Student: Which surface of the target, a DUF7660 family protein from Paenibacillus, does this nanobody cover?

Target: MFHINPHDIKSKEDLIKFLFELRKDYHATKDDDYEWANISLEHFLESMEAWLTDSSTVPEKPDWSTFAAILLAGRDYE

Starting nanobody: DVQLQESGGGLVQAGGSLRLSCAASGSVSDFIIMGWWRQAPGKEREFVARIRSKGSTKLADSVKGRFTISIDSAENTLALQMNRLKPEDTAVYYCFALDFGQYWGQGTQVTVSS

In silico complex, binder last:
Amino acid sequence: MFHINPHDIKSKEDLIKFLFELRKDYHATKDDDYEWANISLEHFLESMEAWLTDSSTVPEKPDWSTFAAILLAGRDYE
Amino acid sequence: DVQLQESGGGLVQAGGSLRLSCAASGSVSDFIIMGWWRQAPGKEREFVARIRSKGSTKLADSVKGRFTISIDSAENTLALQMNRLKPEDTAVYYCFALDFGQYWGQGTQVTVSS
Repeated sequence: MFHINPHDIKSKEDLIKFLFELRKDYHATKDDDYEWANISLEHFLESMEAWLTDSSTVPEKPDWSTFAAILLAGRDYE
Repeated sequence: DVQLQESGGGLVQAGGSLRLSCAASGSVSDFIIMGWWRQAPGKEREFVARIRSKGSTKLADSVKGRFTISIDSAENTLALQMNRLKPEDTAVYYCFALDFGQYWGQGTQVTVSS
């Protein structure tokens, strides 16, 4: 998942497929592999907020790729 | 736009060590992840190691126990310490960062002779 380029998510259909793969990744890696930094919903949401606050590269106007990047931050941003 | 620049590649004999460094134009603590991928001639680019901003790491099975990935916040660099190098480690090594997009360095050649 962290090797996926958010910029490749350019449509609703791309985001739907991305979400499917993200859910599949979550099922495969749960808390015993350290594949996800943020297992709990609370930590996932906190990391999305923190990354959006800290990042200087996120464009002001969101698009489909913005959603993918925020989801990856929820997964892995510490 | 994020810029990444690798250094530390070169020629080394099998069993030797190299340390790769990657300088970033943005703060290394603000990326979702940073990491190293490599590409040997005629092969696809493959995962080597990644690190998250607070230090959690993952390494490919082929390099576990031999390579260590780290962030130096004071120098604003990502490093890959490569020990007990093997000829199959020969590749171009790319620094990688994930933030809003994917950012790649130009690559640094590592050649391990027998």

Tutor: It covers the target's N-terminal stretch, a helical patch around Trp51, Leu72 and Ala73, the Thr57 loop, and acidic Glu35, Asp76 and Glu78. All structures and outcomes here are computed, not measured in an assay. Numbering is sequential along each chain, without antibody conventions. Mutated residues are the binder's, and their partners are the target's. Each trial builds on the best design so far, the reference.

Student: What does Gln102→Tyr do, in CDR3?

Tutor: Gln102 hydrogen-bonds to the His3 backbone and rests against Asn5. The mutation is predicted to be harmless but no help, so the reference stays. Tyrosine bonds to Phe2 and Asn5 and lies along His3 and Ile4, but contacts lost elsewhere in CDR3 may offset that.

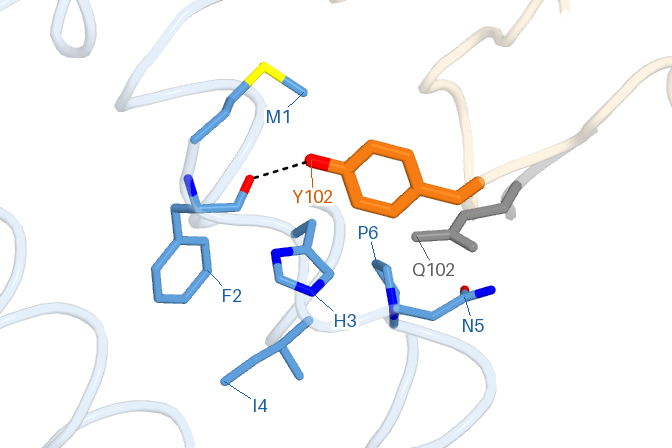
Gln102→Tyr beside target Met1 through Pro6, with the old side chain gray, the new one orange and target residues blue. The close-ups each come from a single predicted structure, whose polar contacts are dashed; some don't hold up in repeat predictions, and the text doesn't count them.

Student: And Phe31→Met + Phe100→Lys?

Tutor: Phe31 grazes Tyr77, while Phe100 spreads over His7, Thr57 through Pro59, Ser65, Thr66 and Ala69. Predicted affinity rises sharply, and both mutations are kept. Met31 still grazes Tyr77, Lys100 retains only Thr57, and binder Tyr103 gains a hydrogen bond to His7. These contacts hardly explain so large a gain, and neither mutation can take sole credit.

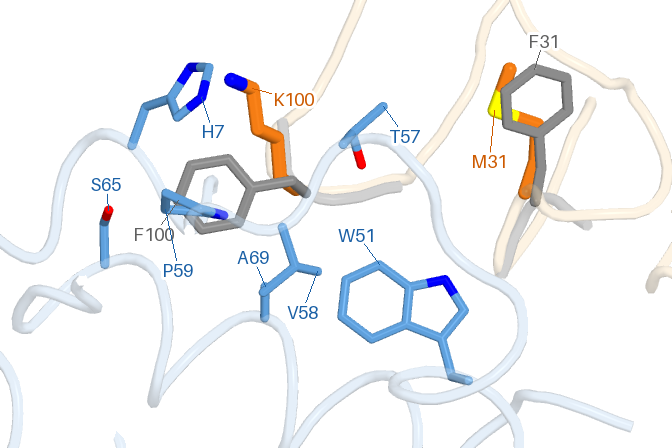
Phe31→Met + Phe100→Lys, with target His7, Trp51, Thr57 and Pro59.

Student: What about Ile32→Met + Ser56→Lys + Lys100→Asn?

Tutor: Ile32 sits against Trp51, Leu72, Ala73 and Asp76, Ser56 hydrogen-bonds to Glu78, and Lys100 touches Thr57. The modelled interface deteriorates. Met32 trades Asp76 for Tyr77, Asn100 bonds to His7 and Thr57, and Lys56 hardly reaches Glu78. Losing serine's bond may matter: an opposite charge nearby need not form a salt bridge.

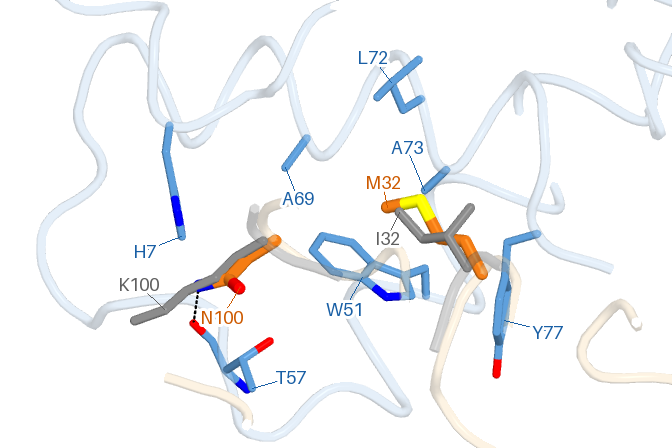
Ile32→Met and Lys100→Asn, with target Trp51, Thr57 and Leu72.

Student: How does Ile32→Leu + Ser56→Tyr fare?

Tutor: Ile32 again starts on the helical patch, and Ser56 on Glu78. The pair is predicted to impair binding severely, leaving no reliable pose. Leucine's different branching or tyrosine's bulk could be responsible.

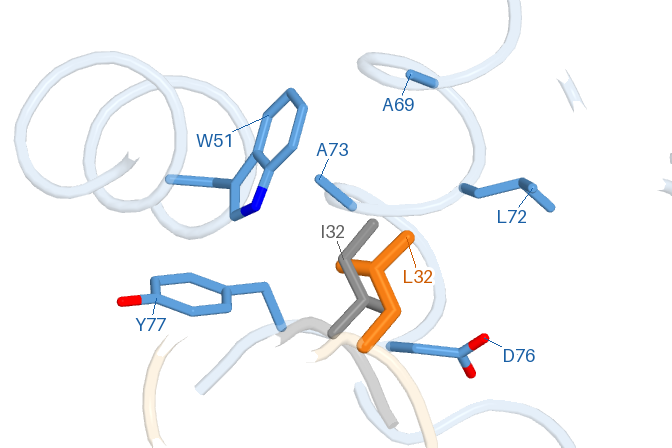
Ile32→Leu, with target Trp51, Leu72, Ala73 and Asp76.

Student: What happens with Asp30→Leu + Ile33→Val + Gln102→Tyr?

Tutor: Asp30 lies against the target's similarly charged Asp54, Ile33 touches Asp76, and Gln102 contacts His3 and Asn5. Together they are predicted to boost binding, and this becomes the reference. Leu30 and Val33 keep those partners, while Tyr102 covers Met1, Asn5 and Pro6 and bonds to the Phe2 backbone. Relief of charge repulsion is a plausible reason, since Tyr102 alone made no difference earlier, but this trial cannot isolate it.

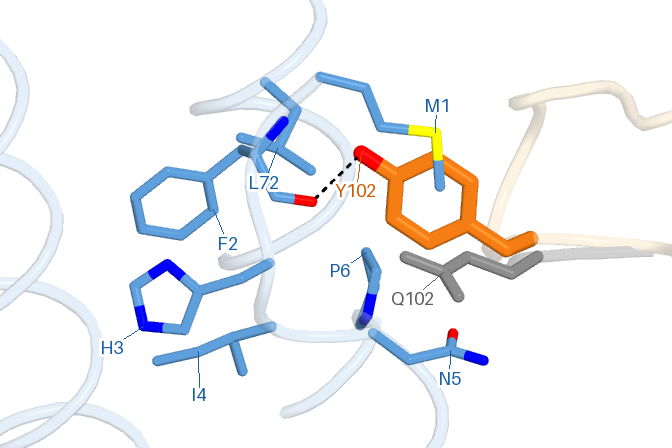
Gln102→Tyr against target Met1 through Pro6.

Student: And Gly101→Asn by itself?

Tutor: Gly101 only brushes Asn5, Pro6 and His7. Predicted affinity falls steeply. Asn101 finds no lasting partner, and binder Lys100 and Tyr103 lose their Thr57 contact and His7 bond. The loop probably needs glycine's small size or backbone freedom.

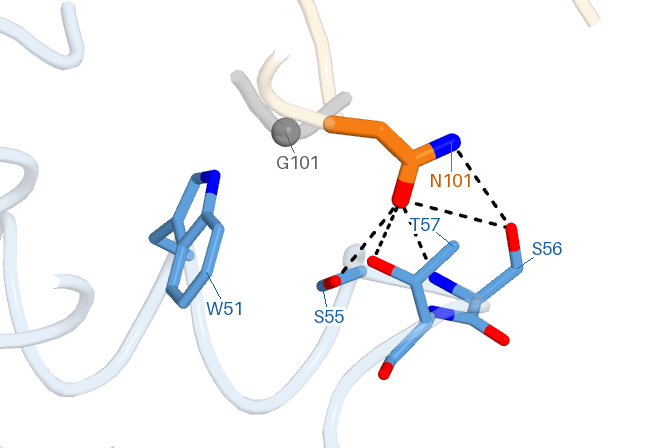
Gly101→Asn near target Trp51 and Thr57, with the old binder laid onto the new pose.

Student: What of Leu98→Ile?

Tutor: Leu98 bridges Pro6 and Leu72. The swap is predicted to be very harmful, and no dependable pose emerges. Isoleucine is similarly hydrophobic but branches closer to the backbone, so shape seems to matter here.

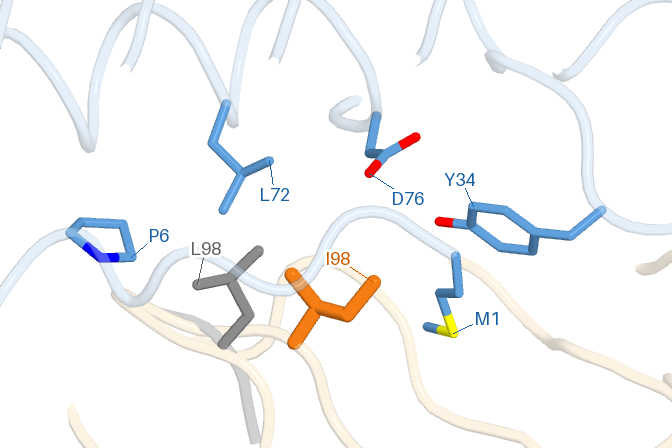
Leu98→Ile, with target Pro6 and Leu72.

Student: Suppose we take Ile32→Val + Gly55→Asp + Gly101→Ser?

Tutor: Ile32 covers the helical patch and Tyr77, Gly55 skims Glu78, and Gly101 skims Asn5 through His7. The modelled interface deteriorates drastically, with no trustworthy placement. Smaller valine, a new acid near Glu78 and the loss of Gly101 are all suspects.

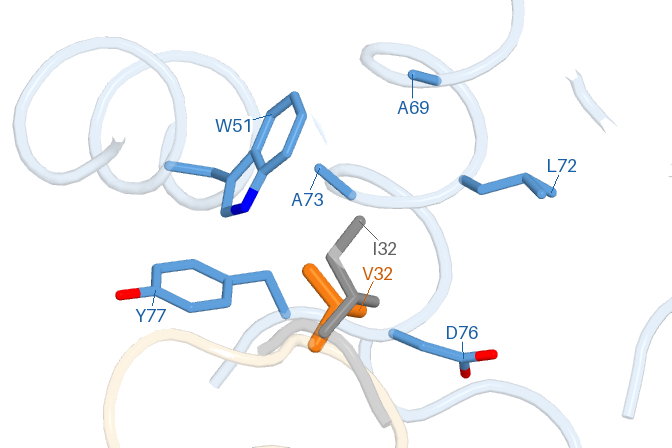
Ile32→Val near target Trp51 and Leu72, with the variant laid onto the earlier design's pose.

Student: How about Tyr103→His?

Tutor: Tyr103 leans on His7 and hydrogen-bonds to it. This is predicted to diminish binding greatly. His103 scarcely touches His7, and binder Lys100 leaves Thr57. The shorter ring probably cannot match the reach of tyrosine's hydroxyl.

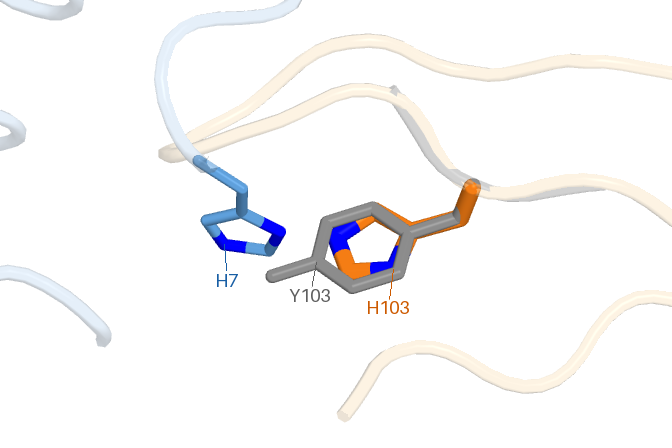
Tyr103→His beside target His7.

Student: In CDR2, what does Arg52→Tyr do?

Tutor: Arg52 forms a salt bridge with Asp76, bonds to the Glu35 backbone and touches Ala37 and Glu78, though Arg75 is close. Predicted affinity drops a long way. Tyr52 merely rests on Asp76, suggesting that this acidic region favors arginine's charge and hydrogen-bond donors.

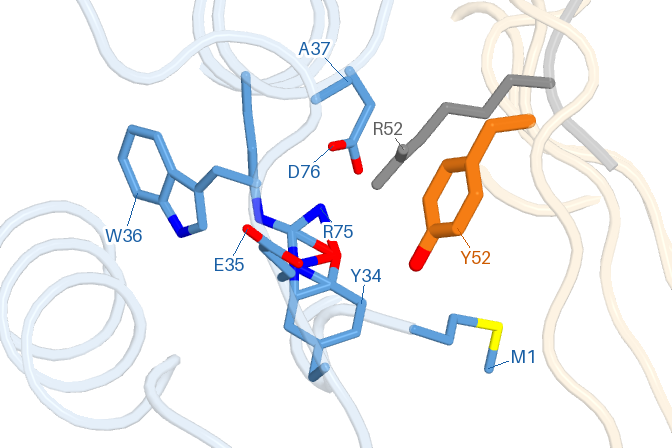
Arg52→Tyr, with target Glu35, Ala37, Arg75 and Asp76.

Student: And Ile32→Met + Arg52→Gln + Tyr103→Asp?

Tutor: The original residues hold the helical patch, Asp76 and His7, respectively. The combination is predicted to be severely harmful and yields no credible pose. Glutamine cannot form the salt bridge and aspartate lacks tyrosine's reach, which fits the single mutations, though the blame cannot be divided.

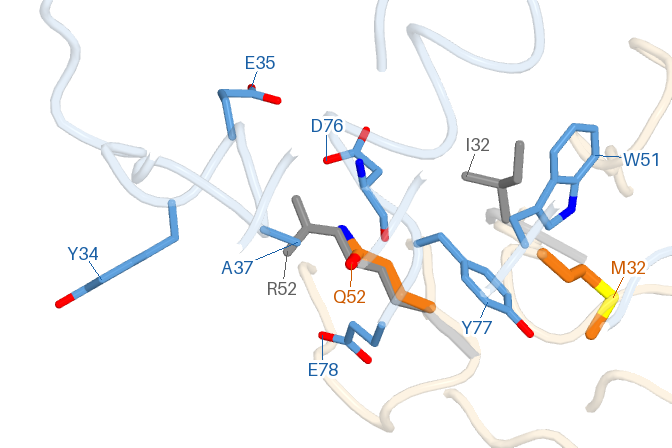
Ile32→Met and Arg52→Gln near target Glu35, Trp51 and Asp76, with the variant laid onto the earlier design's pose.

Student: What comes of Phe96→Asn + Tyr102→Phe?

Tutor: Both old rings touch Met1, and Tyr102 also bonds to Phe2 and Asn5. The pair is predicted to impair binding. Asn96 barely reaches Met1, binder Trp104 loses it, and Phe102 still covers the N-terminus but lacks the Phe2 bond. Reduced hydrophobic cover or the missing hydroxyl may be the cost.

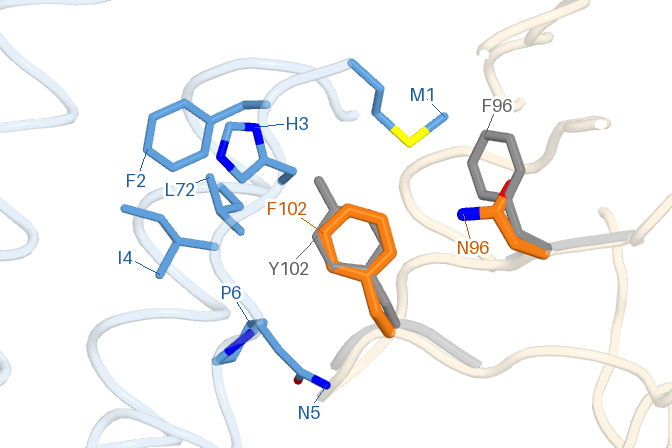
Phe96→Asn + Tyr102→Phe, with target Met1 through Pro6.

Student: And Gly55→Leu?

Tutor: Gly55 has only a glancing contact with Glu78. Predicted affinity falls. Leucine's contact is just as marginal, so the contacts offer no explanation; perhaps this turn prefers glycine's flexibility.

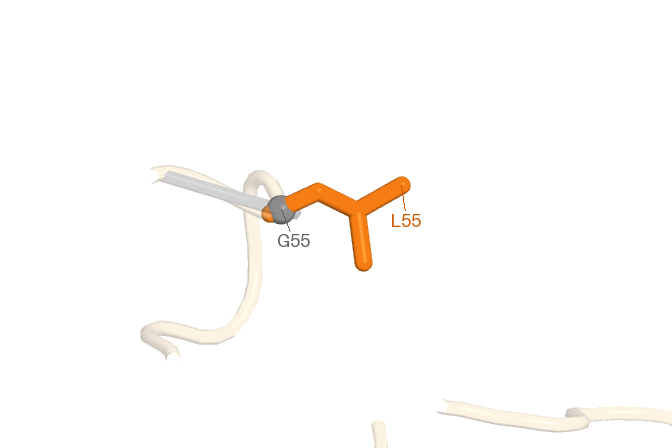
Gly55→Leu, with no target residue close enough to be drawn.

Student: What about Leu30→His + Lys54→Arg + Asp99→Leu?

Tutor: Leu30 touches the target's Asp54, binder Lys54 bonds to Glu78, and Asp99 bonds to Thr57. The modelled interface deteriorates badly. His30 adds bonds to Trp51 and Tyr77, and Arg54 keeps part of the hold on Glu78, but Leu99 only grazes Trp51. Leucine's side chain cannot hydrogen-bond, making the lost Thr57 link a likely contributor.

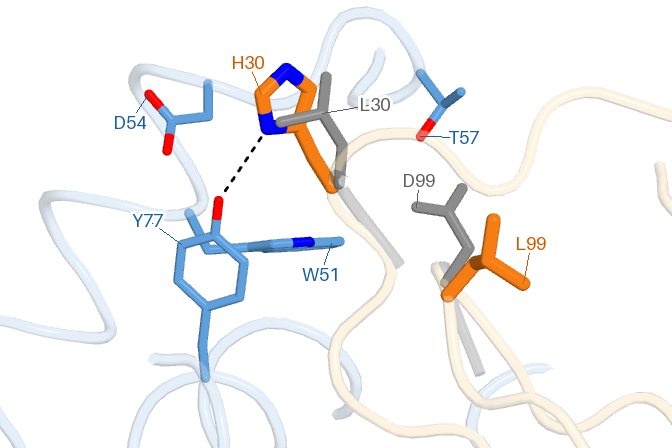
Leu30→His and Asp99→Leu, with target Trp51, Asp54, Thr57 and Tyr77.

Student: How does Lys100→Leu turn out?

Tutor: Lys100 touches just Thr57. The mutation is predicted to improve binding and enters the reference. Leu100 extends to Val58 and Pro59, a largely nonpolar surface that plausibly suits it. The original phenylalanine reached these too, so coverage alone is probably not the whole story.

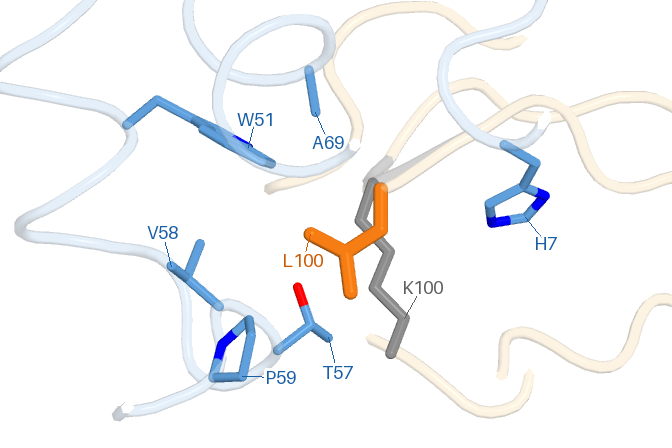
Lys100→Leu against target Thr57, Val58 and Pro59.

Student: And Ile32→Val + Asp99→Ser?

Tutor: Ile32 meets Trp51, Leu72, Ala73 and Asp76, and Asp99 bonds to Thr57. There is a large fall in predicted affinity. Val32 gains Tyr77 but loses Leu72, while Ser99 loses Thr57. Both side chains may simply be too short.

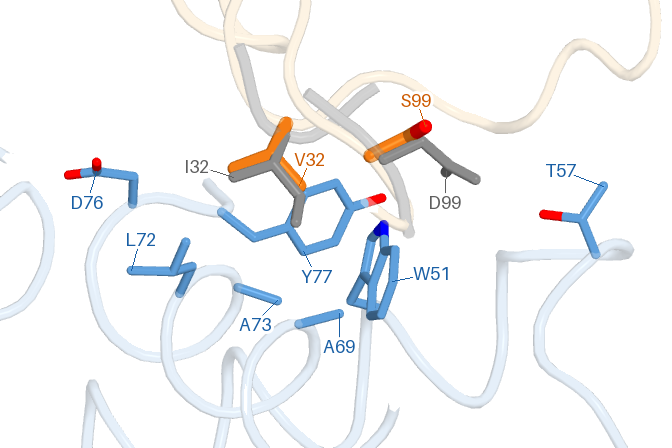
Ile32→Val + Asp99→Ser, with target Trp51, Thr57 and Leu72.

Student: What does Ile32→Val + Leu98→Met do?

Tutor: Ile32 and Leu98 share Leu72, with Leu98 also touching Pro6. The pair is predicted to diminish binding substantially. Val32 loses Leu72 and Ala73, and Met98 exchanges Pro6 for Asp76. The hydrophobic center probably fits less snugly, through either mutation or both.

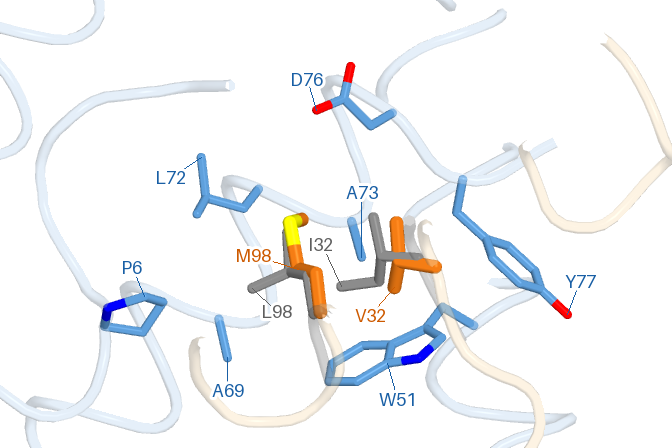
Ile32→Val + Leu98→Met, with target Pro6, Leu72 and Ala73.

Student: Which design is best overall?

Tutor: The one carrying Asp30→Leu + Phe31→Met + Ile33→Val + Phe100→Leu + Gln102→Tyr. It is predicted to bind far better than the start, though its modelled interface is only moderately confident.

Final nanobody: DVQLQESGGGLVQAGGSLRLSCAASGSVSLMIVMGWWRQAPGKEREFVARIRSKGSTKLADSVKGRFTISIDSAENTLALQMNRLKPEDTAVYYCFALDLGYYWGQGTQVTVSS

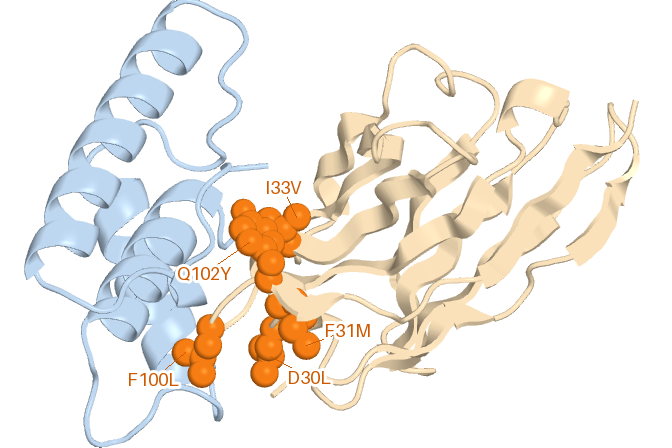
The whole final complex, with the target pale blue, the binder pale orange and side chains that differ from the start as orange spheres.

Student: So what does this target want from a binder?

Tutor: The predictions favor a closely fitted hydrophobic center: binder Leu98 on Pro6 and Leu72, Ile32 on the Trp51 patch, and Leu100 along Thr57 through Pro59. Around it, they favor positively charged Arg52 against Asp76 and the long, hydrogen-bonding Tyr103 against His7.

They also lean toward binder Asp99 bonding to Thr57, Ser56 and Lys54 bonding to Glu78, aromatic Phe96 and Tyr102 over Met1, and uncharged Leu30 beside the target's Asp54. Those preferences, like the one for Ile32, rest on combined mutations and are less certain.

The predictions argue against replacing binder Gly55 or Gly101, removing the charge at 52, shortening 103, or assuming that similar hydrophobic side chains are interchangeable.